The target is a DUF4369 domain-containing protein from Bacteroidota.

Target sequence: MRKIIFIILILAGSLPADAQGPSRKWFEGRVYHTSGEIFDGLVSWAPPRKGEYEDGDMVLYRADERSEVFPIPYYKVKSFIMGDDSITVSHNVLFKNSPFMTVLLDNPTKLYTNKVMKNGIPLMINTGGFTGGFGMGVGVGTSVGGGVKKTYYYGSSPDNVTKLEKKQFIEVMSTLLADKPEVVAKIKDKTFRYGDIEDLLTFYRTGQMPKRSYDY

Starting binder: SLRHFDDPEFNRALAAVMRKVMRIFRRYKRFFGVKGPVSEAAVERFLKDFLSPEELAVLEEADRRQ

In silico complex, binder last:
């Protein structure tokens, strides 16, 4: 194998790096490998871009800032923690090119988001205030800005999900959050709508109403 | 630089594996902005983690034929 590894080293060394790839953020985290091994340290992941879909996805790991980085392919990952985000893997063919799903809710029926980078234009469509976010993937998603498409799914596992559509929002979310009747009331009175899922989950977790636009 | 003129099926399998390896490395470099070569140990772990046993066997056979 040594000669082939050497050839790969030469070929990989000649590849252009994205000299300015997306700002590479590293978070305290943990990767749970399918072997049962736990990789504790620094973790980096971003939603896949168009053109990166062919081989699925990977998460990056290093033990500390001085350690070599290792990519771990999605089929060797059970789950990982990246800062405040809990990410799991779907093996459903629907997610062949975006197998990592952020766990938004780990109730008896679970809620996930699947994130992908949109076509090429980082429309920093400024969709929200980025002050006052609290570091959750949902909140951070709004501060990351344009180009990230989020799709929501609910079900028993990452492999057995249904897409959450606007027309089922009230019924599904009222069931998912039924342990907090005060939250369900705000779903049913339409204080939170389909476009407000992330704000709704913040309220569910903290009891605090979002202070976004004050009266808009 | 791998030459196996006498075995078209092997050459096709090897080309497919090498294309996969290069796609993965290109994405790996993109994720990091990695400047310059990766270590031999990193390449070896990379191949072991990303390739199936069958794909690894193709690379091992290519190494033998070298």
């Amino acid at each position: 194998m040594r000669k082939i590894i050497f050839i790969i080293l030469i070929l990989a060394g000649s590849l252009p790096a994205d000299a300015q790839g997306p700002s590479r953020k590293w978070f305290e985290g943990r990767v749970y490998h399918t072997s049962g091994e736990i990789f504790d340290g620094l973790v980096s992941w971003a939603p896949p871009r168009k053109g990166e879909y062919e081989d699925g996805d990977m998460v990056l790991y290093r033990a500390d800032e001085r350690s070599e980085v290792f990519p771990i392919p999605y089929y060797k990952v059970k789950s990982f923690i990246m800062g405040d985000d809990s990410i799991t893997v779907s093996h459903n063919v629907l997610f062949k090119n975006s197998p990592f799903m952020t766990v938004l809710l780990d109730n008896p029926t679970k809620l996930y988001t699947n994130k992908v980078m949109k076509n090429g234009i980082p429309l920093m469509i400024n969709t929200g205030g980025f002050t006052g976010g609290f570091g959750m993937g949902v909140g951070v998603g709004t501060s990351v800005g344009g180009g990230v498409k989020k799709t929501y799914y609910y079900g028993s596992s990452p492999d057995n999900v249904t897409k959450l559509e606007k027309k089922q929002f009230i019924e599904v979310m009222s069931t998912l959050l039924a342990d907090k009747p005060e939250v369900v009331a705000k779903i049913k009175d339409k204080t939170f709508r389909y476009g407000d899922i992330e704000d709704l989950l913040t309220f569910y977790r903290t009891g605090q109403m979002p202070k976004r636009s004050y009266d808009y | 630089s791998l030459r196996h003129f006498d075995d078209p099926e092997f050459n096709r399998a090897l080309a497919a594996v090498m294309r996969k390896v290069m796609r993965i490395f290109r994405r790996y470099k993109r994720f990091f902005g990695v400047k310059g070569p990766v270590s031999e140990a990193a390449v070896e772990r990379f191949l072991k983690d990303f390739l199936s046993p069958e794909e690894l066997a193709v690379l091992e056979e290519a190494d033998r034929r070298q």

All structures and outcomes below are computed by a structural model, so they are plausible predictions that no experiment has verified.

## Variant 1: R27G, K29L, E40F

In binder helix 1, R27 forms salt bridges with target E52 and D57, and K29 hydrogen-bonds to the target's A12 backbone. In helix 2, E40 pairs with target R2. Predicted affinity is about unchanged, so the starting design remains the parent, the best design so far. G27 loses its partners, while L29 meets target L15 and F40 lies against target R2, I5, F6 and L9. New hydrophobic contact may offset the lost polar bonds.

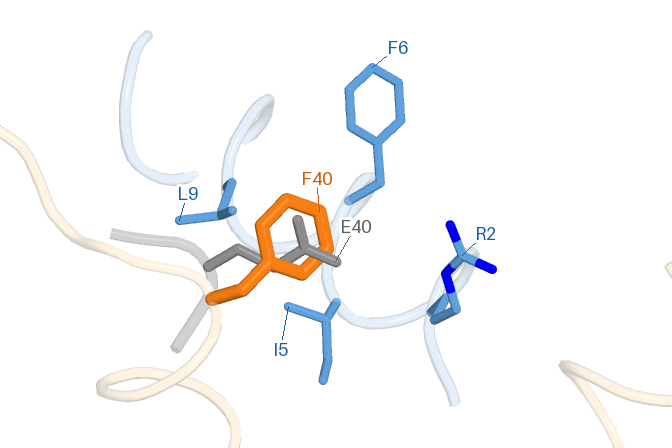
E40F beside target R2, I5, F6 and L9, with the old side chain gray, the new one orange and target residues blue. These views use one predicted model apiece and draw its polar contacts as dashes; the text follows the consensus of the predictions, so the two can differ.

## Variant 2: R30Y

R30, in helix 1, only grazes target D18, G21 and P22. The variant ties with the parent in silico and is set aside. The tyrosine merely skims the same target loop, apparently trading one marginal contact for another.

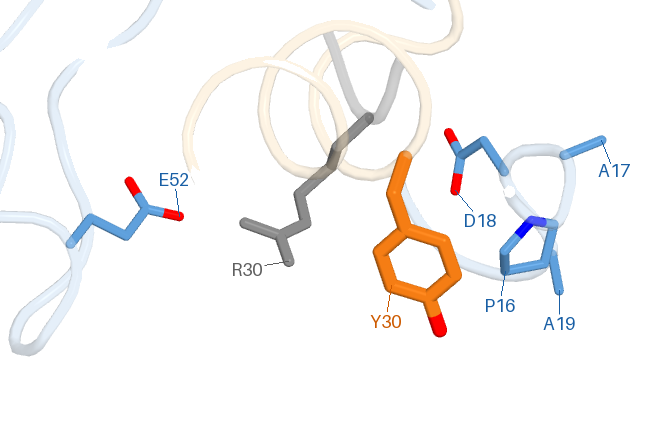
R30Y near target P16, A17, D18 and A19.

## Variant 3: S1N, A42L, L56F

The binder's terminal S1, A42 in helix 2 and L56 in helix 3 lightly brush target I7, E68 and M1, respectively. The prediction hardly moves, and the parent stays. L42 now rests on target E68 and F70, and F56 on target M1, so added contact need not bring a predicted gain.

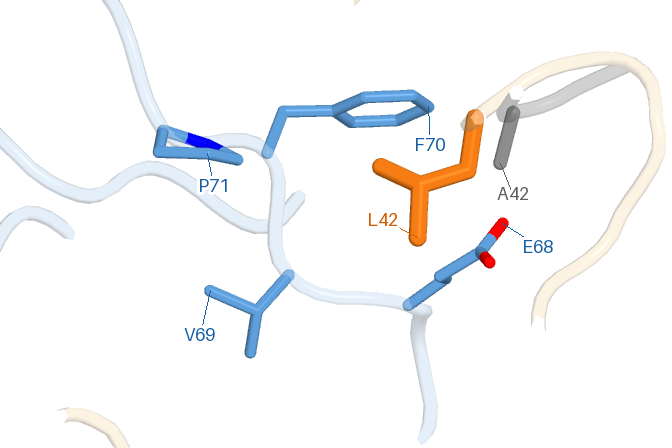
A42L with target E68, V69, F70 and P71.

## Variant 4: F32L

F32, in helix 1, sits against L60 and V69 of the target. This change is predicted to boost binding greatly, and the variant becomes the parent. Leucine keeps the L60 contact and reaches target M58 in place of V69. A smaller, nonaromatic side chain probably fits this hydrophobic strand surface more easily.

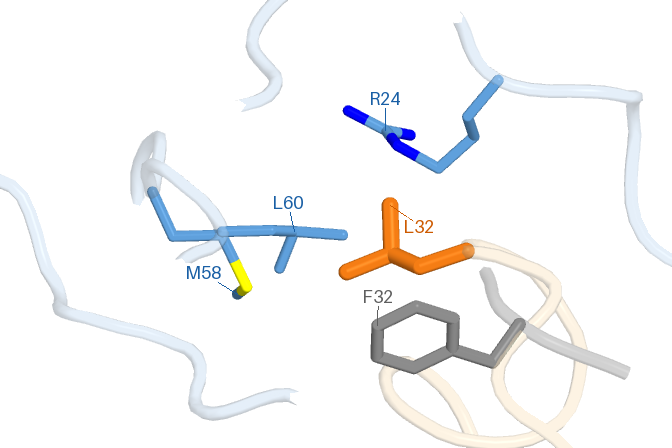
F32L with target R24, M58 and L60, the old binder overlaid on the new pose.

## Variant 5: A42V, D63E, Q66L

Binder A42 now touches target E68 and F70. D63, in helix 3, hydrogen-bonds to the backbone of target M1, K3 and I4, and terminal Q66 grazes K3. The variant comes out level in the prediction and is not kept. V42 has the same partners, E63 loses the bond to M1, and L66 leans on K3; small gains and losses may cancel.

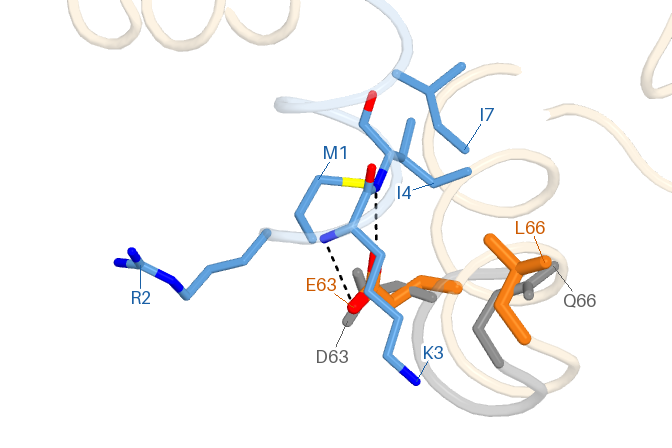
D63E and Q66L beside target M1, R2, K3 and I4.

## Variant 6: R30Y, K35A

In this parent R30 rests on target P16, while K35, in the loop after helix 1, just reaches target A19. The pair underperforms in silico and is dropped. Y30 only brushes target A19 to G21, and A35 has no lasting contact. Losing the P16 contact may matter, though either change could be responsible.

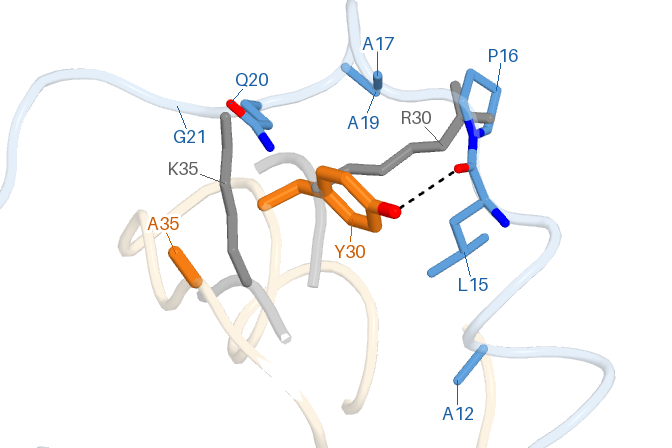
R30Y and K35A near target P16, A19, Q20 and G21.

## Variant 7: R3L

R3, in the binder's opening loop, has no stable partner on the target. Predicted affinity is far lower with leucine, so the parent stands. L3 meets target I4 and I7, while binder L32 loses target M58 and binder V34 loses target V69. The new contacts look chemically suitable and do not explain so large a drop.

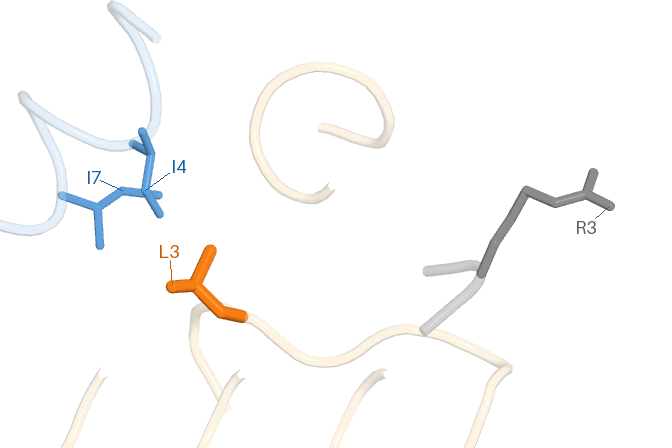
R3L with target I4 and I7, the old binder overlaid on the new pose.

## Variant 8: A42V

A42 presents its methyl group from helix 2 to target E68 and F70. On its own, valine is expected to reduce affinity, and it is not adopted. It touches the same residues. Its branched side chain is less favorable in a helix, a possible cost that the accompanying changes could have masked in variant 5.

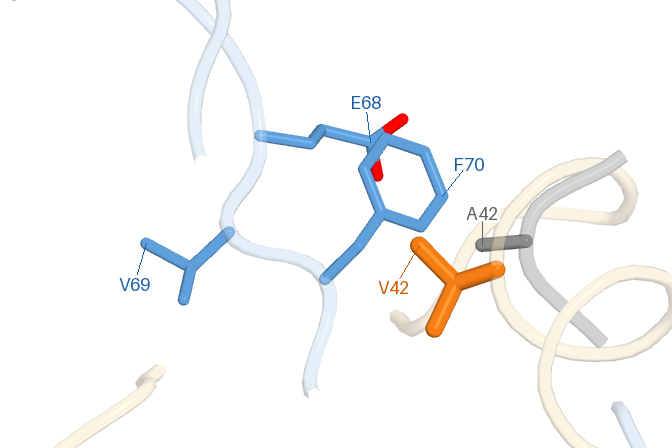
A42V beside target E68, V69 and F70.

## Variant 9: E44Q, L59N

E44, in helix 2, touches target I5, and L59, in helix 3, nestles against target M1 and I4. The variant comes out far behind in the prediction and is discarded. The model cannot place the binder reliably, so no new contacts can be read. A polar asparagine facing hydrophobic partners is a plausible cause, but its effect is not separated from that of E44Q.

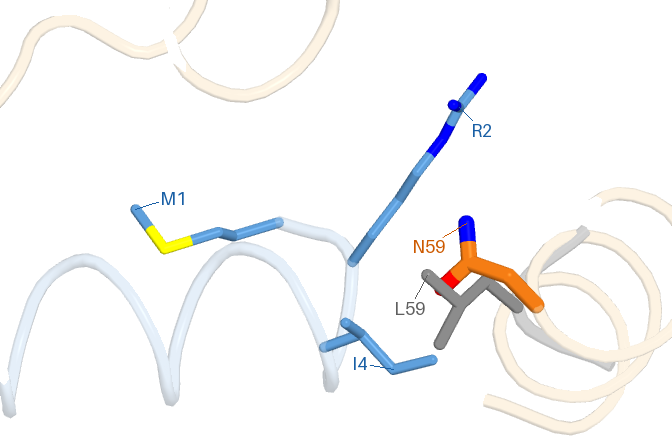
L59N with target M1, R2 and I4.

## Variant 10: R30Y, L32A, E44R

In helix 1, R30 contacts target P16 and L32 contacts target M58 and L60; E44, in helix 2, touches target I5. Together the changes are predicted to diminish binding, and none is kept. The binder shifts, with Y30 bonding to the target's Q20 backbone, A32 scarcely reaching L60 and R44 staying on I5. Binder R26 and R27 lose contacts too, so the cost may be spread across the interface.

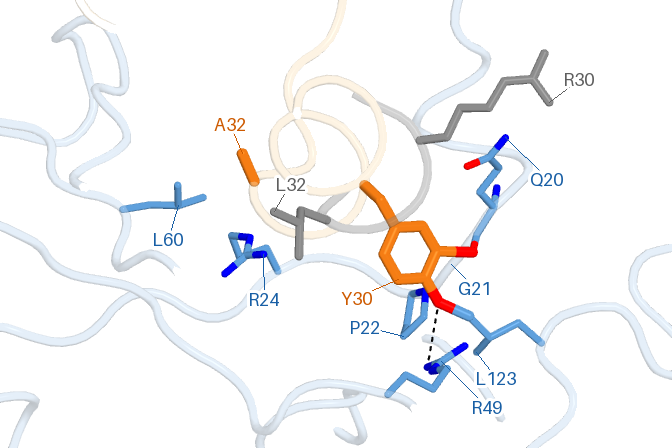
R30Y and L32A near target Q20, G21, R24 and L60.

## Variant 11: K20Y, S39R, F50L

K20, in helix 1, grazes target D55, and the loop residue S39 hydrogen-bonds to target E68. F50, in helix 2, covers target M58, P71 and P73. This variant underperforms badly in silico, leaving the parent in place. No dependable binding arrangement emerges. Losing the aromatic ring or the serine's hydrogen bond could account for that, although no change is tested alone.

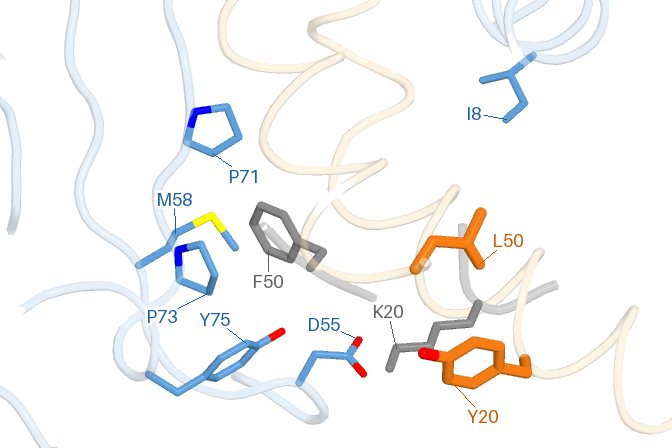
F50L and K20Y with target D55, M58, P71 and P73, the variant overlaid on the parent's pose.

## Variant 12: R3L, F31E, A42V

Binder R3 has no steady partner, F31 in helix 1 skims target P22, and A42 touches target E68 and F70. The combination outperforms the parent in silico and replaces it. L3 meets target I4 and I7, V42 keeps E68, and E31 lies near the like-charged target E52, which hardly explains a gain. Since R3L and A42V each fall behind alone, F31E or an interplay among the three presumably makes the difference.

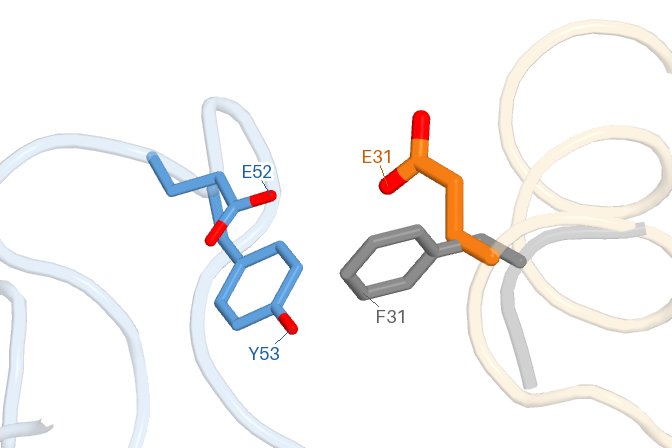
F31E beside target E52 and Y53.

## Variant 13: R30Y

Binder R30 still lies against target P16. Predicted affinity is lower with tyrosine, so arginine stays. Y30 makes only glancing contact with target Q20 and G21, and neighboring binder K29 loses its bond to target A12. Unlike in variant 2, the arginine has a real contact to give up, which may explain the different outcomes.

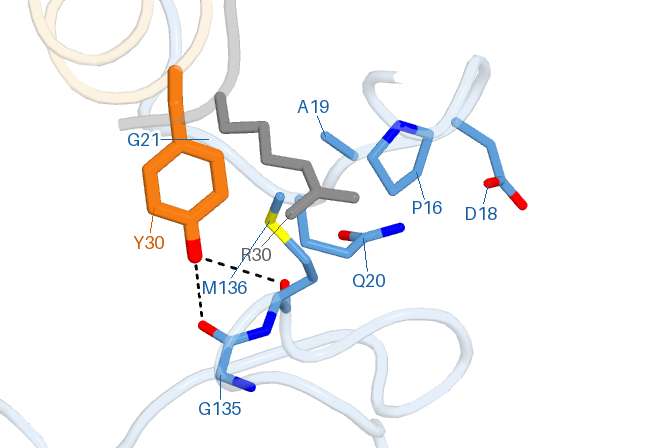
R30Y near target P16, D18, Q20 and G21.

## Variant 14: F25L, L32A

In helix 1, F25 presses on target I8 and A12, and L32 on target M58 and L60. Shrinking both is expected to enhance affinity, and this variant becomes the parent. L25 touches the target only lightly, A32 meets target V69, and binder E31 gains contact with M58. Less bulk may let the helix settle more comfortably, though variant 10 shows that L32A does not ensure a gain.

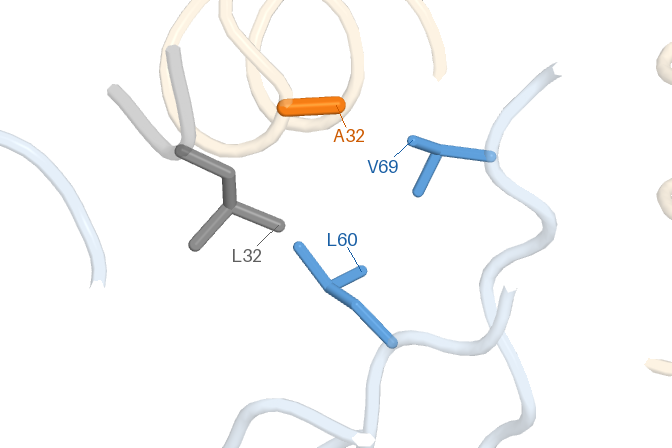
L32A with target L60 and V69, the old binder overlaid on the new pose.

## Variant 15: R30Y, E31A, E60R

Binder R30 and E31 now form salt bridges with target D18 and R24, respectively, and E60 in helix 3 touches target M1. The variant comes out behind in the prediction and is set aside. Y30 lies along target A19 to G21, A31 holds R24 only through its backbone, and R60 stays on M1. The lost salt bridges are a likely cost, but their shares cannot be separated.

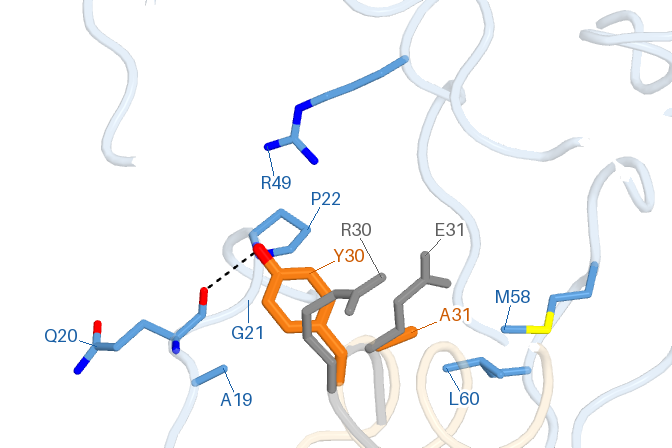
R30Y and E31A near target A19, Q20, G21 and M58.

## Variant 16: F46V, F50W, Q66L

In helix 2, F46 has no consistent target contact, while F50 covers target M58, P71 and P73. Terminal Q66 touches target K3. Predicted affinity is higher, and all three changes carry forward. W50 keeps the phenylalanine's partners, adds target D55 and hydrogen-bonds to the P71 backbone. V46 grazes P71, and L66 adds target I4. Tryptophan's broader ring and NH donor plausibly suit this site, though the gain belongs to the whole set.

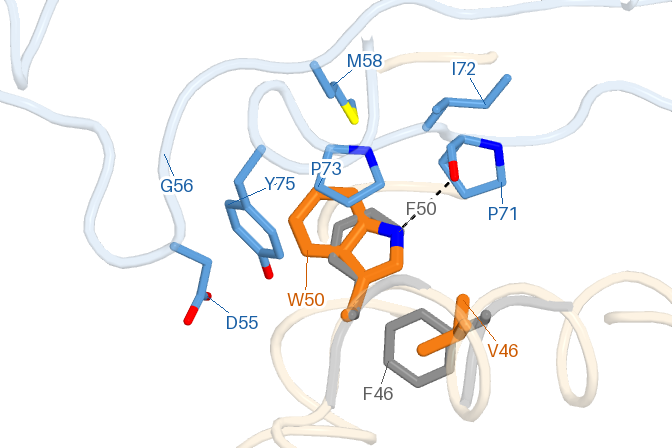
F50W and F46V with target D55, M58, P71 and P73.

## Variant 17: L3F, E31A, K35S

Binder L3 touches target I7, E31 pairs with target R24 and contacts M58, and K35 brushes target A17 and Q20. Predicted binding is essentially unchanged, so the parent is retained. F3 adds target I4, A31 gives up the salt bridge, and S35 stays peripheral. Either that bridge is dispensable or the other changes compensate.

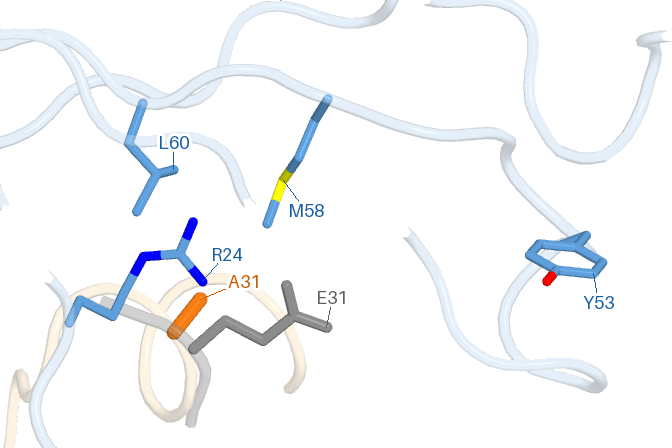
E31A beside target R24, Y53, M58 and L60.

## The resulting design

The best design overall is variant 16, which comes out far ahead of the start in the prediction. It carries R3L, F25L, F31E, F32A, A42V, F46V, F50W and Q66L.

Final binder: SLLHFDDPEFNRALAAVMRKVMRILRRYKREAGVKGPVSEAVVERVLKDWLSPEELAVLEEADRRL

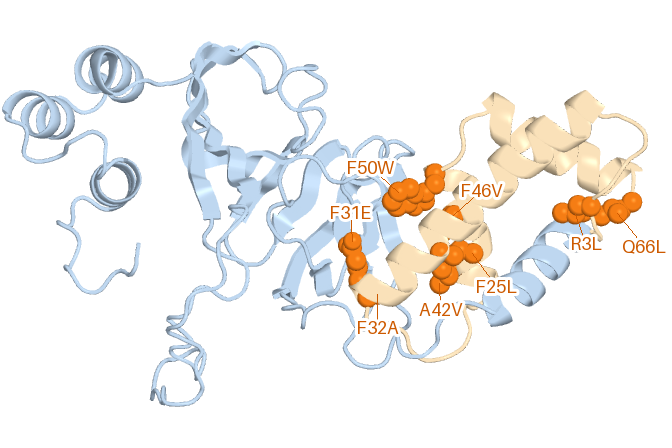
The final complex, with the target pale blue, the binder pale orange and side chains that differ from the start as orange spheres.

The predictions favor a binder that covers two hydrophobic surfaces. Along the target's N-terminal stretch, M1 to L15, they favor nonpolar side chains such as binder M18, V21, M22, V43, L47 and L59. On target M58, P71 and P73, they favor a large aromatic at binder position 50, tryptophan in the best design, with binder Y28 also resting on P71. Position 32 does better with less bulk than phenylalanine: leucine, or alanine when paired with L25.

Polar groups complete the modelled interface. Binder R23 pairs with target E54 and D55, binder R45 and K48 with target E37, and binder S39 with target E68, while binder D63 bonds to the target's N-terminal backbone. None of these is tested alone.

The predictions argue against tyrosine at position 30 and, less certainly because other changes came with them, against a polar residue at 59, leucine at 50 or arginine at 39. They favor L3 and V42 only in combination with other changes, so each substitution is best judged in the design that will carry it.